# Substitutions in a minibinder against a *Thauera terpenica* methyltransferase

The target is the methylated-DNA--[protein]-cysteine S-methyltransferase of *Thauera terpenica*, from a family that repairs alkylated guanine in DNA. The binder is a helical protein of 63 residues. All structures and outcomes here are computed, so every binding effect is a prediction, not a measurement.

Target sequence: MSDLDAVIALPFGPLGIRSAGAELSELIFLAPDSTLQEPENDTARAAAVALHAWFDDPAAALALPLRACGTPFQRRVWAAISAIPPGQTRSYGELARQLGSAARAVGQACGANPFPLIVPCHRVTSAQGLGGFAHSSGGWLLEVKRWLLRHEGAT

Starting binder: SEELLKRYMEEFADAVESGKVSTKEEFDDLFIEIMMEMNMLGFSRDQKERFTELVDEIWEELQ

Computed backbone of the complex, before any changes:
């Protein structure tokens, strides 16, 4: 945790911010009882301000200085997730079919995404809906996903 | 955390062994779901690779 450059309170819970120079390198969802941390540099501070404003105004545009990364395939997967409109969801199977790819390769690409809030991974769910099989996080991550979907007008 | 990784690995293995996950679609869905959760929680590349290796081993045993 000491390697995060900020931990900020957003309406769904704490979010960790890691920066590298003038760019963000990672966003991390954190447990509800996580200790907040004031931004430690100007890049993290600007990101915190932008994220707070983004959740306060649904019409606000969000422009964060994200570090470019990923293979061409990873970027295709992340772009496909980013194309899901707010208020909508897609299943893992739909995403894999859209990409013409095996589920394993899609899963590995999802696992390589450094910006899960911005690439809206909460809009991708199991075919059985939100709260599929995974329970090991203790349920709080499911509540974060549920909050984000409700905030965006999804069912 | 290494403890949470162990829990995800046990959860996957238990779901397959118990039959809660019995089709290829369910198998793939659980894999992607856990990978996305581990990623949201900031797990390292090595931790995610170790999880993937377990999944591959279980799949191979089912063949």
């Amino acid at each position: 945790m000491s390697d995060l450059d900020a931990v900020i309170a957003l309406p769904f819970g704490p979010l960790g911010i890691r920066s590298a120079g003038a760019e963000l390198s990672e966003l991390i969802f954190l447990a509800p009882d996580s200790t907040l941390q004031e931004p430690e540099n100007d890049t993290a501070r600007a990101a915190a301000v932008a994220l707070h404003a983004w959740f306060d105004d649904p019409a606000a545009a969000l422009a964060l200085p994200l570090r470019a990364c990923g293979t061409p395939f990873q970027r295709r997967v992340w772009a496909a997730i980013s194309a899901i409109p707010p208020g909508q969801t897609r299943s893992y199977g739909e995403l894999a079919r859209q990409l013409g790819s095996a589920a394993r390769a899609v899963g590995q690409a999802c696992g390589a995404n450094p910006f899960p809030l911005i690439v809206p991974c909460h809009r991708v769910t199991s075919a059985q809906g939100l709260g599929g099989f995974a329970h090991s996080s203790g349920g709080w991550l499911l509540e974060v996903k549920r909050w984000l979907l409700r905030h965006e007008g999804a069912t | 955390s290494e403890e949470l990784l162990k829990r995800y690995m046990e959860e996957f293995a238990d779901a397959v062994e118990s039959g809660k996950v019995s089709t290829k679609e369910e198998f793939d869905d659980l894999f992607i779901e856990i990978m996305m959760e581990m990623n949201m929680l900031g797990f390292s590349r090595d931790q995610k690779e170790r999880f993937t290796e377990l999944v591959d081993e279980i799949w191979e045993e089912l063949q």

The site on the target includes a helical surface formed by Y92 and the stretch from A103 to A112, a hydrophobic patch around F29, P116, C121 and L141, and a loop running from V124 to S137. Binder helix 2 lies across this site, with helix 1 beside the loop and helix 3 beside target R104 and G111. Substitutions always refer to the binder, and each mutant is made from, and compared with, the best design so far.

## G42S

G42S is predicted to be strongly unfavorable for binding. G42, in the loop after helix 2, only grazes target E26 and I28. Serine packs against I28, and binder N39 adds packing with target N113. These gains do not explain the penalty, although the loop may need a backbone conformation that glycine adopts more easily. G42 stays.

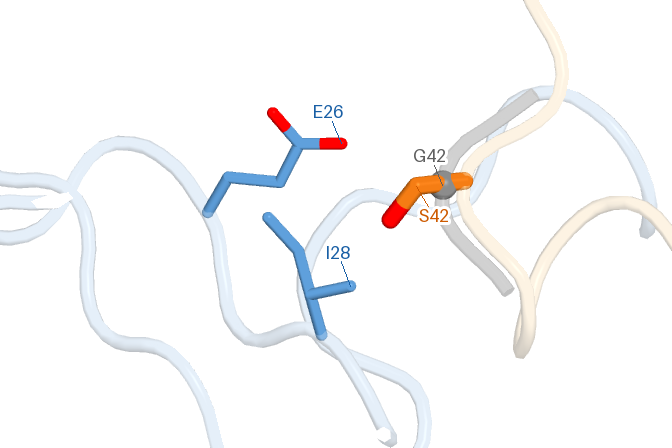
G42S beside target E26 and I28, with the old side chain gray, the new one orange and target residues blue. In every panel, a dashed line is a polar contact in that particular model; a bond that most other predictions lack is treated as absent in the text.

## K48N

K48N leaves the binder about equally good in the prediction. K48, in helix 3, packs against target G111 and hydrogen bonds to its backbone. Asparagine keeps the bond without the packing, which suggests that a neutral donor can serve here as well as a charged one. The substitution is not retained.

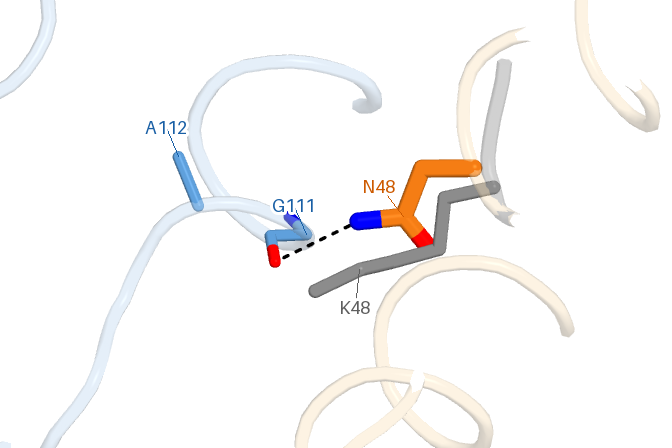
K48N near target G111 and A112.

## R7Y/D29V/M40V

The model indicates impaired binding for R7Y/D29V/M40V. In helix 1, Y7 trades a hydrogen bond with target S136 for one to the H135 backbone. In helix 2, V29 packs on target Y92 as aspartate does. V40 preserves the backbone hydrogen bond with target F29 and gains F133, but loses methionine's contacts with C121 and K145. A short, branched side chain may fill this patch poorly, though the substitutions cannot be judged separately. The starting design remains the best so far.

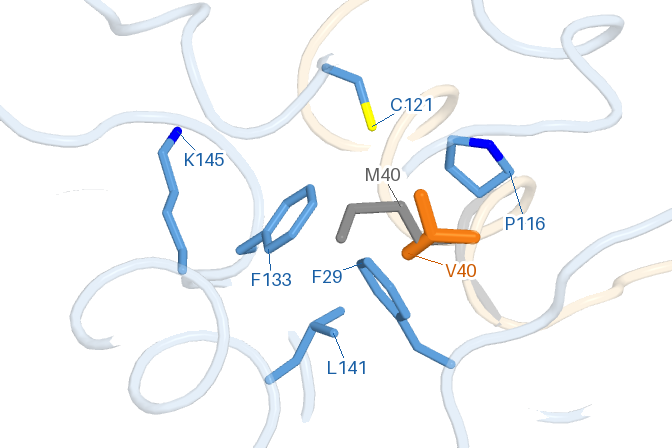
M40V among target F29, P116, C121, F133, L141 and K145.

## M36I

M36I has a favorable predicted effect on binding. M36, in helix 2, packs against target Y92, C110, C121 and V124, and isoleucine keeps all but V124. With no new contact to account for the gain, one possibility is that the less flexible isoleucine gives up less freedom on entering this hydrophobic pocket. M36I is carried forward.

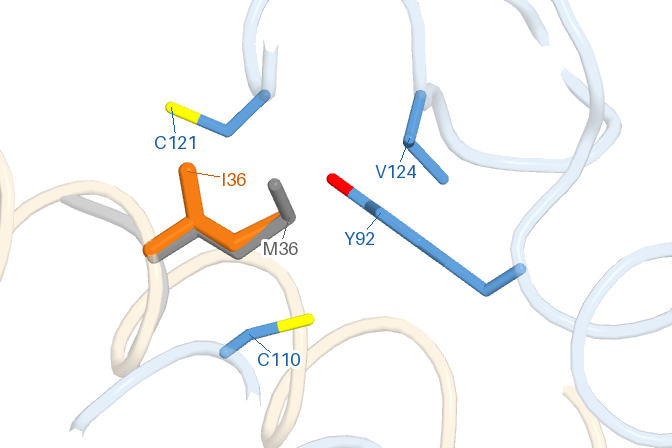
M36I with target Y92, C110, C121 and V124.

## E33D/N39A/T52I

E33D/N39A/T52I yields a binder that is predicted to be stronger. In helix 2, the shorter D33 gives up target A134, keeps its hydrogen bond to the F133 backbone and adds one to Y92. A39 loses asparagine's hydrogen bonds to the target C110 and N113 backbones but still packs on G111. In helix 3, I52 packs against target Q108, which threonine hardly reaches.

Binder F31 and M35 also gain packing on target Q108 and G111, respectively, and binder E37 gains a hydrogen bond to target S137. A closer fit along the target helix may outweigh the lost bonds, but no single substitution can be credited. All three are carried forward.

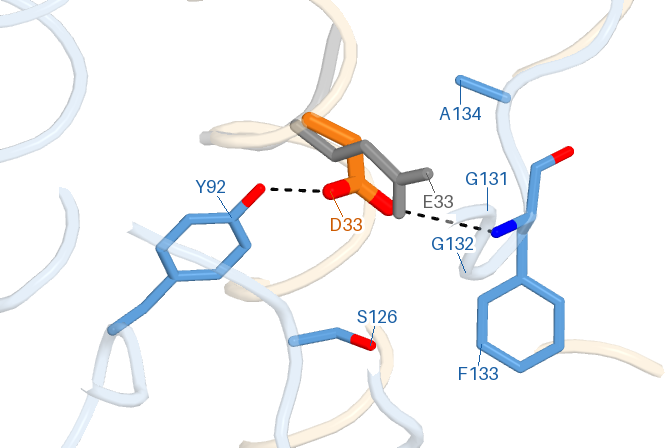
E33D with target Y92, S126 and the G131–A134 segment.

## Y8F

For Y8F, the model gives essentially unaltered binding. Both rings pack from helix 1 against target S136, so the tyrosine hydroxyl appears dispensable. Binder D33 loses its hydrogen bond to the target F133 backbone at no evident cost. Y8 stays.

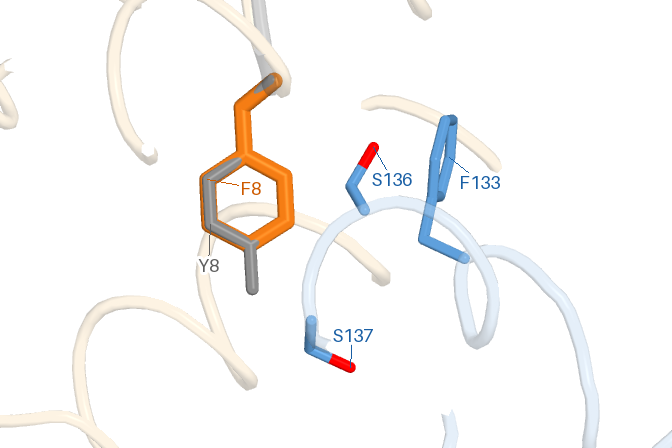
Y8F near target F133, S136 and S137.

## D29G

D29G has no appreciable effect on predicted binding. D29 packs on target Y92 and S126 and hydrogen bonds to the A127 backbone, whereas glycine offers only a backbone hydrogen bond to Y92. Binder E25 and D28 gain contact with Y92 while D33 and I36 lose it, so the rearrangements may cancel. D29 is kept.

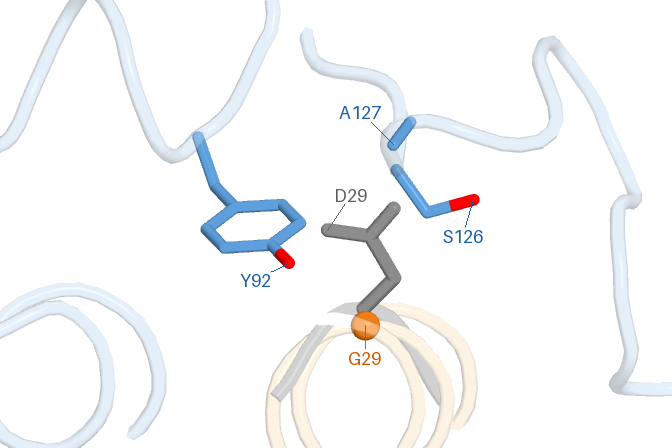
D29G with target Y92, S126 and A127.

## R7A

R7A leaves expected binding strength about the same. Alanine loses arginine's packing against target S136 but keeps the hydrogen bond, which comes from the binder backbone. The long, charged side chain therefore seems to add little. The best design so far is unchanged.

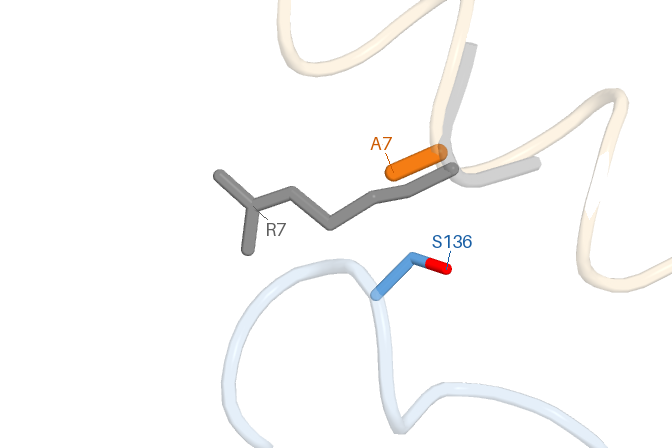
R7A beside target S136.

## L4V

Modeled binding is essentially unchanged by L4V. L4, near the start of helix 1, packs on target S136, while the shorter valine makes no lasting contact with the target. Leucine against a small polar residue at the rim probably contributes little. The substitution is not adopted.

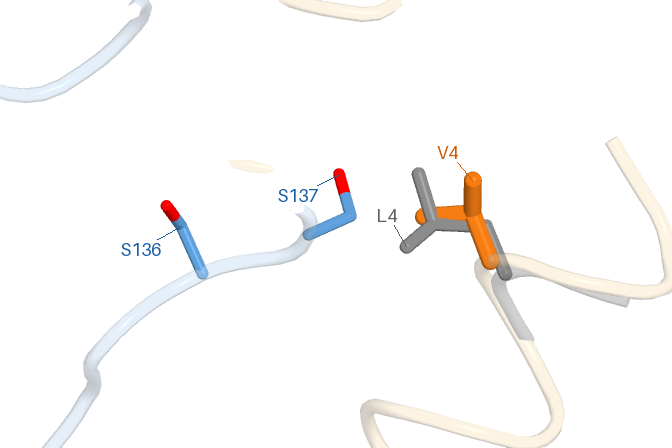
L4V near target S136 and S137.

## E11Y

E11Y is predicted to be neutral for binding. E11, in helix 1, packs on target A134 and hydrogen bonds to the H135 and S136 backbones and the S136 side chain. Tyrosine replaces this network with packing against target F133. Aromatic contact may compensate, or the original bonds may be worth little at a rim where water competes for them. E11 stays.

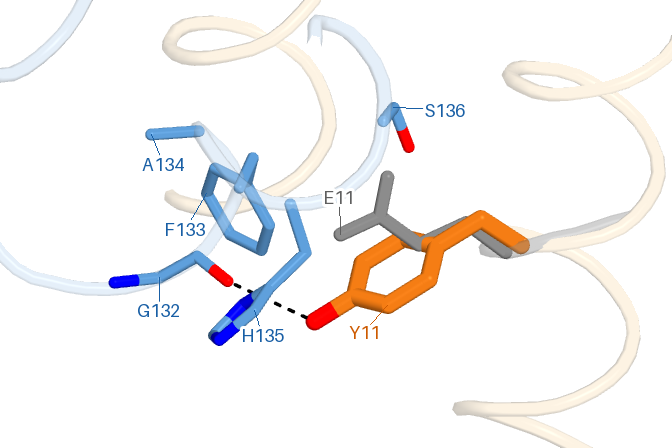
E11Y along the target loop from G132 to S136.

## E11W/E25R/M35Y

E11W/E25R/M35Y leaves a much weaker binder in the prediction. W11 packs along target F133–S136 without glutamate's hydrogen bonds. R25 reverses a charge in helix 2 and, like E25, only brushes target A127. Y35 packs on target Q108 in place of methionine's contacts with G107 and G111.

Because E11Y is tolerated, the loss of the E11 bonds alone is an unlikely cause. A rigid ring at position 35 may fit poorly against the glycines, but the bulk of W11 or the charge reversal could also be responsible. None is retained.

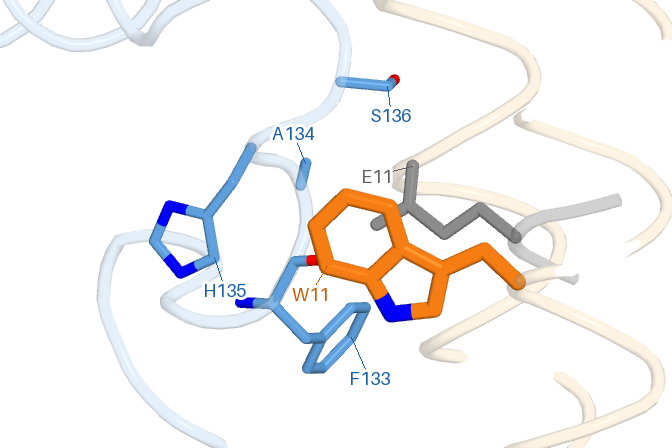
E11W with target F133, A134, H135 and S136.

## E37W/L41I/K48S

The model shows severely impaired binding for E37W/L41I/K48S. W37, in helix 2, still packs on target L141 but cannot form glutamate's salt bridge with K145 or keep its hydrogen bond to S137. I41, at the end of that helix, contacts target W140 and L141 as leucine does. S48 loses the hydrogen bond to target G111 that both lysine and asparagine make. The missing polar interactions are a plausible cause, although their shares are unresolved. The mutant is discarded.

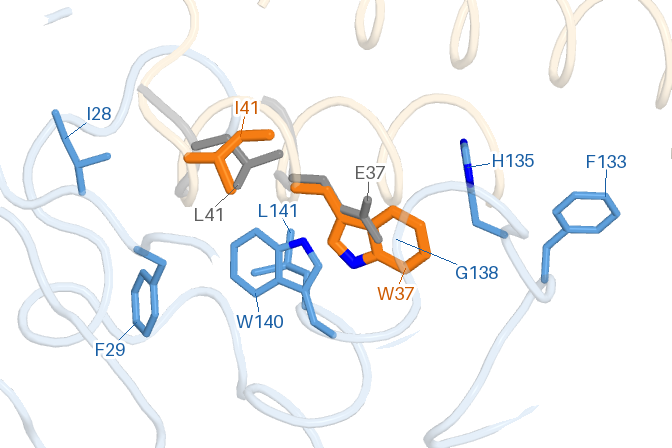
E37W and L41I near target I28, F29, F133, H135, W140 and L141.

## I36L/L41F/W59V

I36L/L41F/W59V is strongly unfavorable for predicted binding. L36 keeps target C110 and reaches V124, but loses Y92 and C121, which both isoleucine and methionine contact. F41 keeps target W140 and L141 and adds S137. In helix 3, V59 largely loses tryptophan's packing against target R104. A poorer pocket fit, crowding at position 41 or removal of a large ring that may support the binder's fold could each contribute. The best design so far stands.

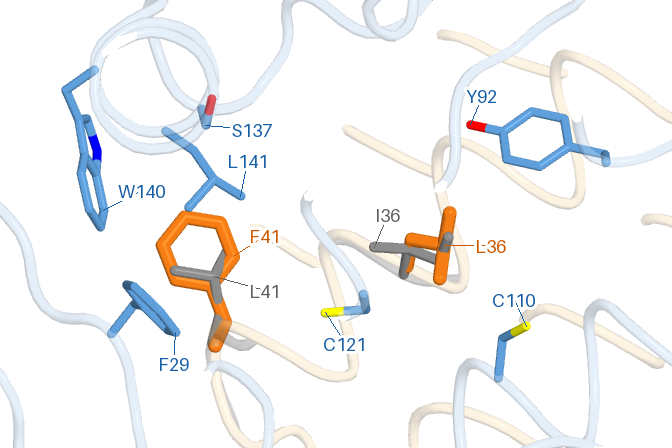
L41F and I36L with target F29, Y92, C110, C121, S137, W140 and L141.

## I32G

I32G makes the binder stronger in the prediction. I32, in the middle of helix 2, packs on target Y92, A103 and G107. Glycine gives up this packing and hydrogen bonds to Y92 through its backbone. Binder E25 gains contact with target A127 and binder D28 with target R104, although binder K24 also comes near the like-charged R104.

Glycine usually destabilizes a helix, so the gain suggests that removing the side chain lets helix 2 settle more closely against the target. I32G is carried forward.

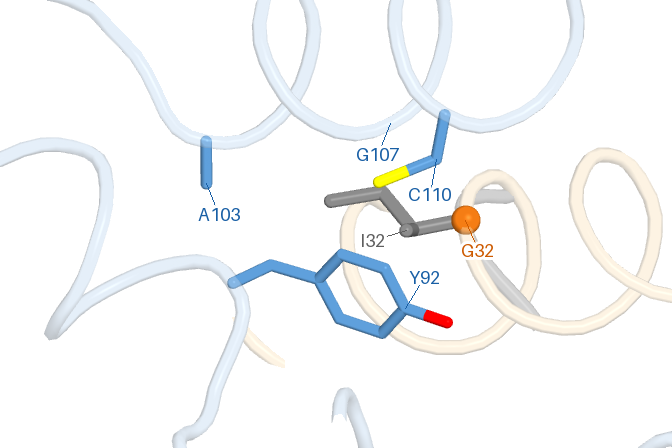
I32G with target Y92, A103, G107 and C110.

## L41M

Computed binding is about the same with L41M. Methionine packs against target W140 and L141 just as leucine does, consistent with a surface that accepts either medium-sized hydrophobic side chain. L41 stays.

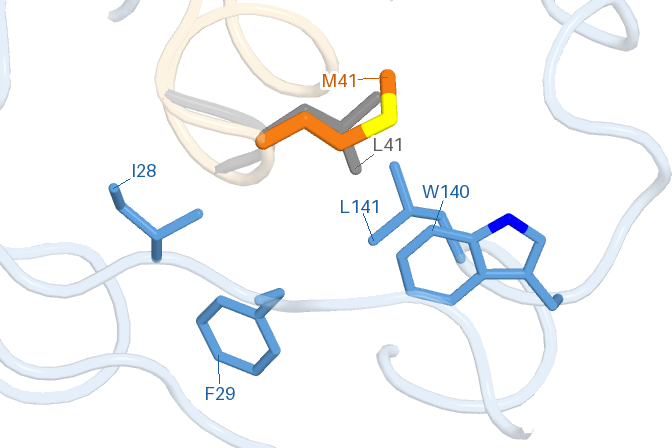
L41M near target I28, F29, W140 and L141.

## I52T

I52T, which restores the starting residue, has little predicted effect on binding. Threonine hydrogen bonds to target Q108 where isoleucine packs against it. At target R104, binder D56 gains a salt bridge while binder W59 loses its packing. This tolerance suggests that the earlier gain from E33D/N39A/T52I owes more to positions 33 and 39, although the background now includes G32. I52 is kept.

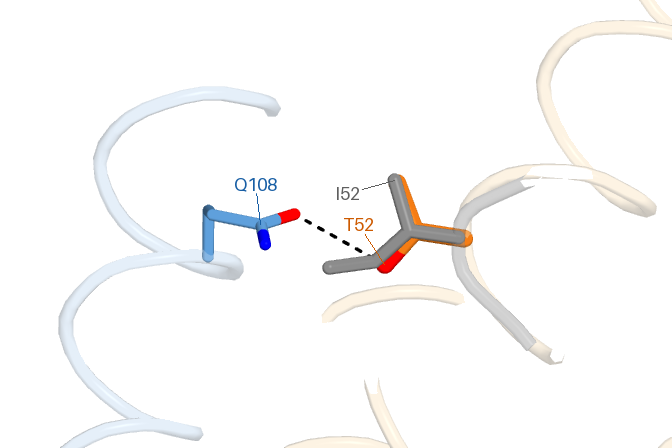
I52T beside target Q108.

## Y8S

Y8S leaves the binder about as good as before in the model. Serine exchanges tyrosine's packing on target S136 for packing and a hydrogen bond with H135. Binder L4 and R7 also lose their contacts with S136, again suggesting that helix 1 can meet this loop in several comparable ways. The substitution is not retained.

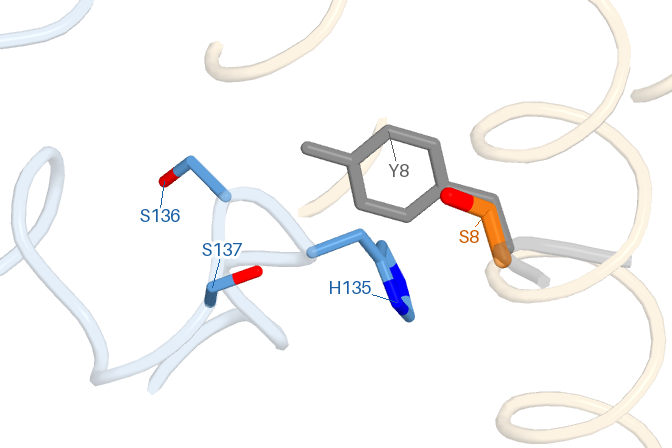
Y8S with target H135, S136 and S137.

## Final design and interface preferences

The best design overall is I32G/E33D/M36I/N39A/T52I. It is predicted to bind far better than the starting design, and its interface is modeled with confidence.

Final binder: SEELLKRYMEEFADAVESGKVSTKEEFDDLFGDIMIEMAMLGFSRDQKERFIELVDEIWEELQ

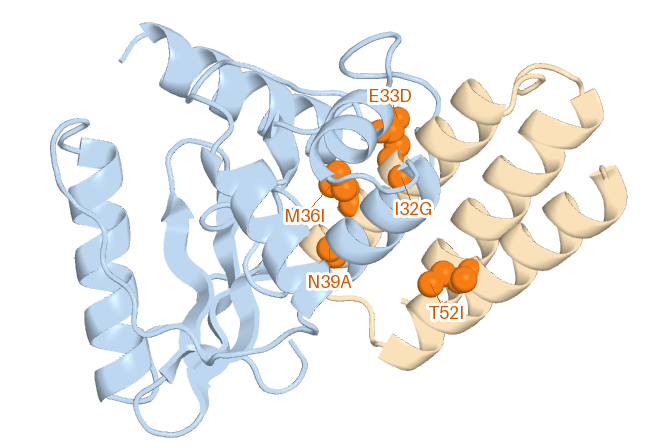
The final complex, with the target pale blue, the binder pale orange and side chains that differ from the start as orange spheres.

The predictions favor an interface carried by binder helix 2. The clearest preferences are glycine over isoleucine at position 32, beside target Y92, and isoleucine over methionine at position 36, against target Y92, C110 and C121. The shorter D33, which hydrogen bonds to Y92, and A39, which rests on target G111, are favored as part of a combined change.

Evidence from combined substitutions more tentatively supports keeping M35 against target G107 and G111, an acid at position 37 opposite target K145, and the long, flexible M40 in the patch around target F29 and C121. It also supports a side chain at position 48 able to hydrogen bond to target G111, and W59 beside target R104. Position 41 accepts leucine or methionine against target W140 and L141, while positions 4, 7, 8, 11, 29 and 52 tolerate each single substitution tried.

The predictions argue most directly against serine in place of G42. They also advise caution with new aromatic rings at positions 35, 37 and 41, each of which appears only in a combination predicted to bind much more weakly.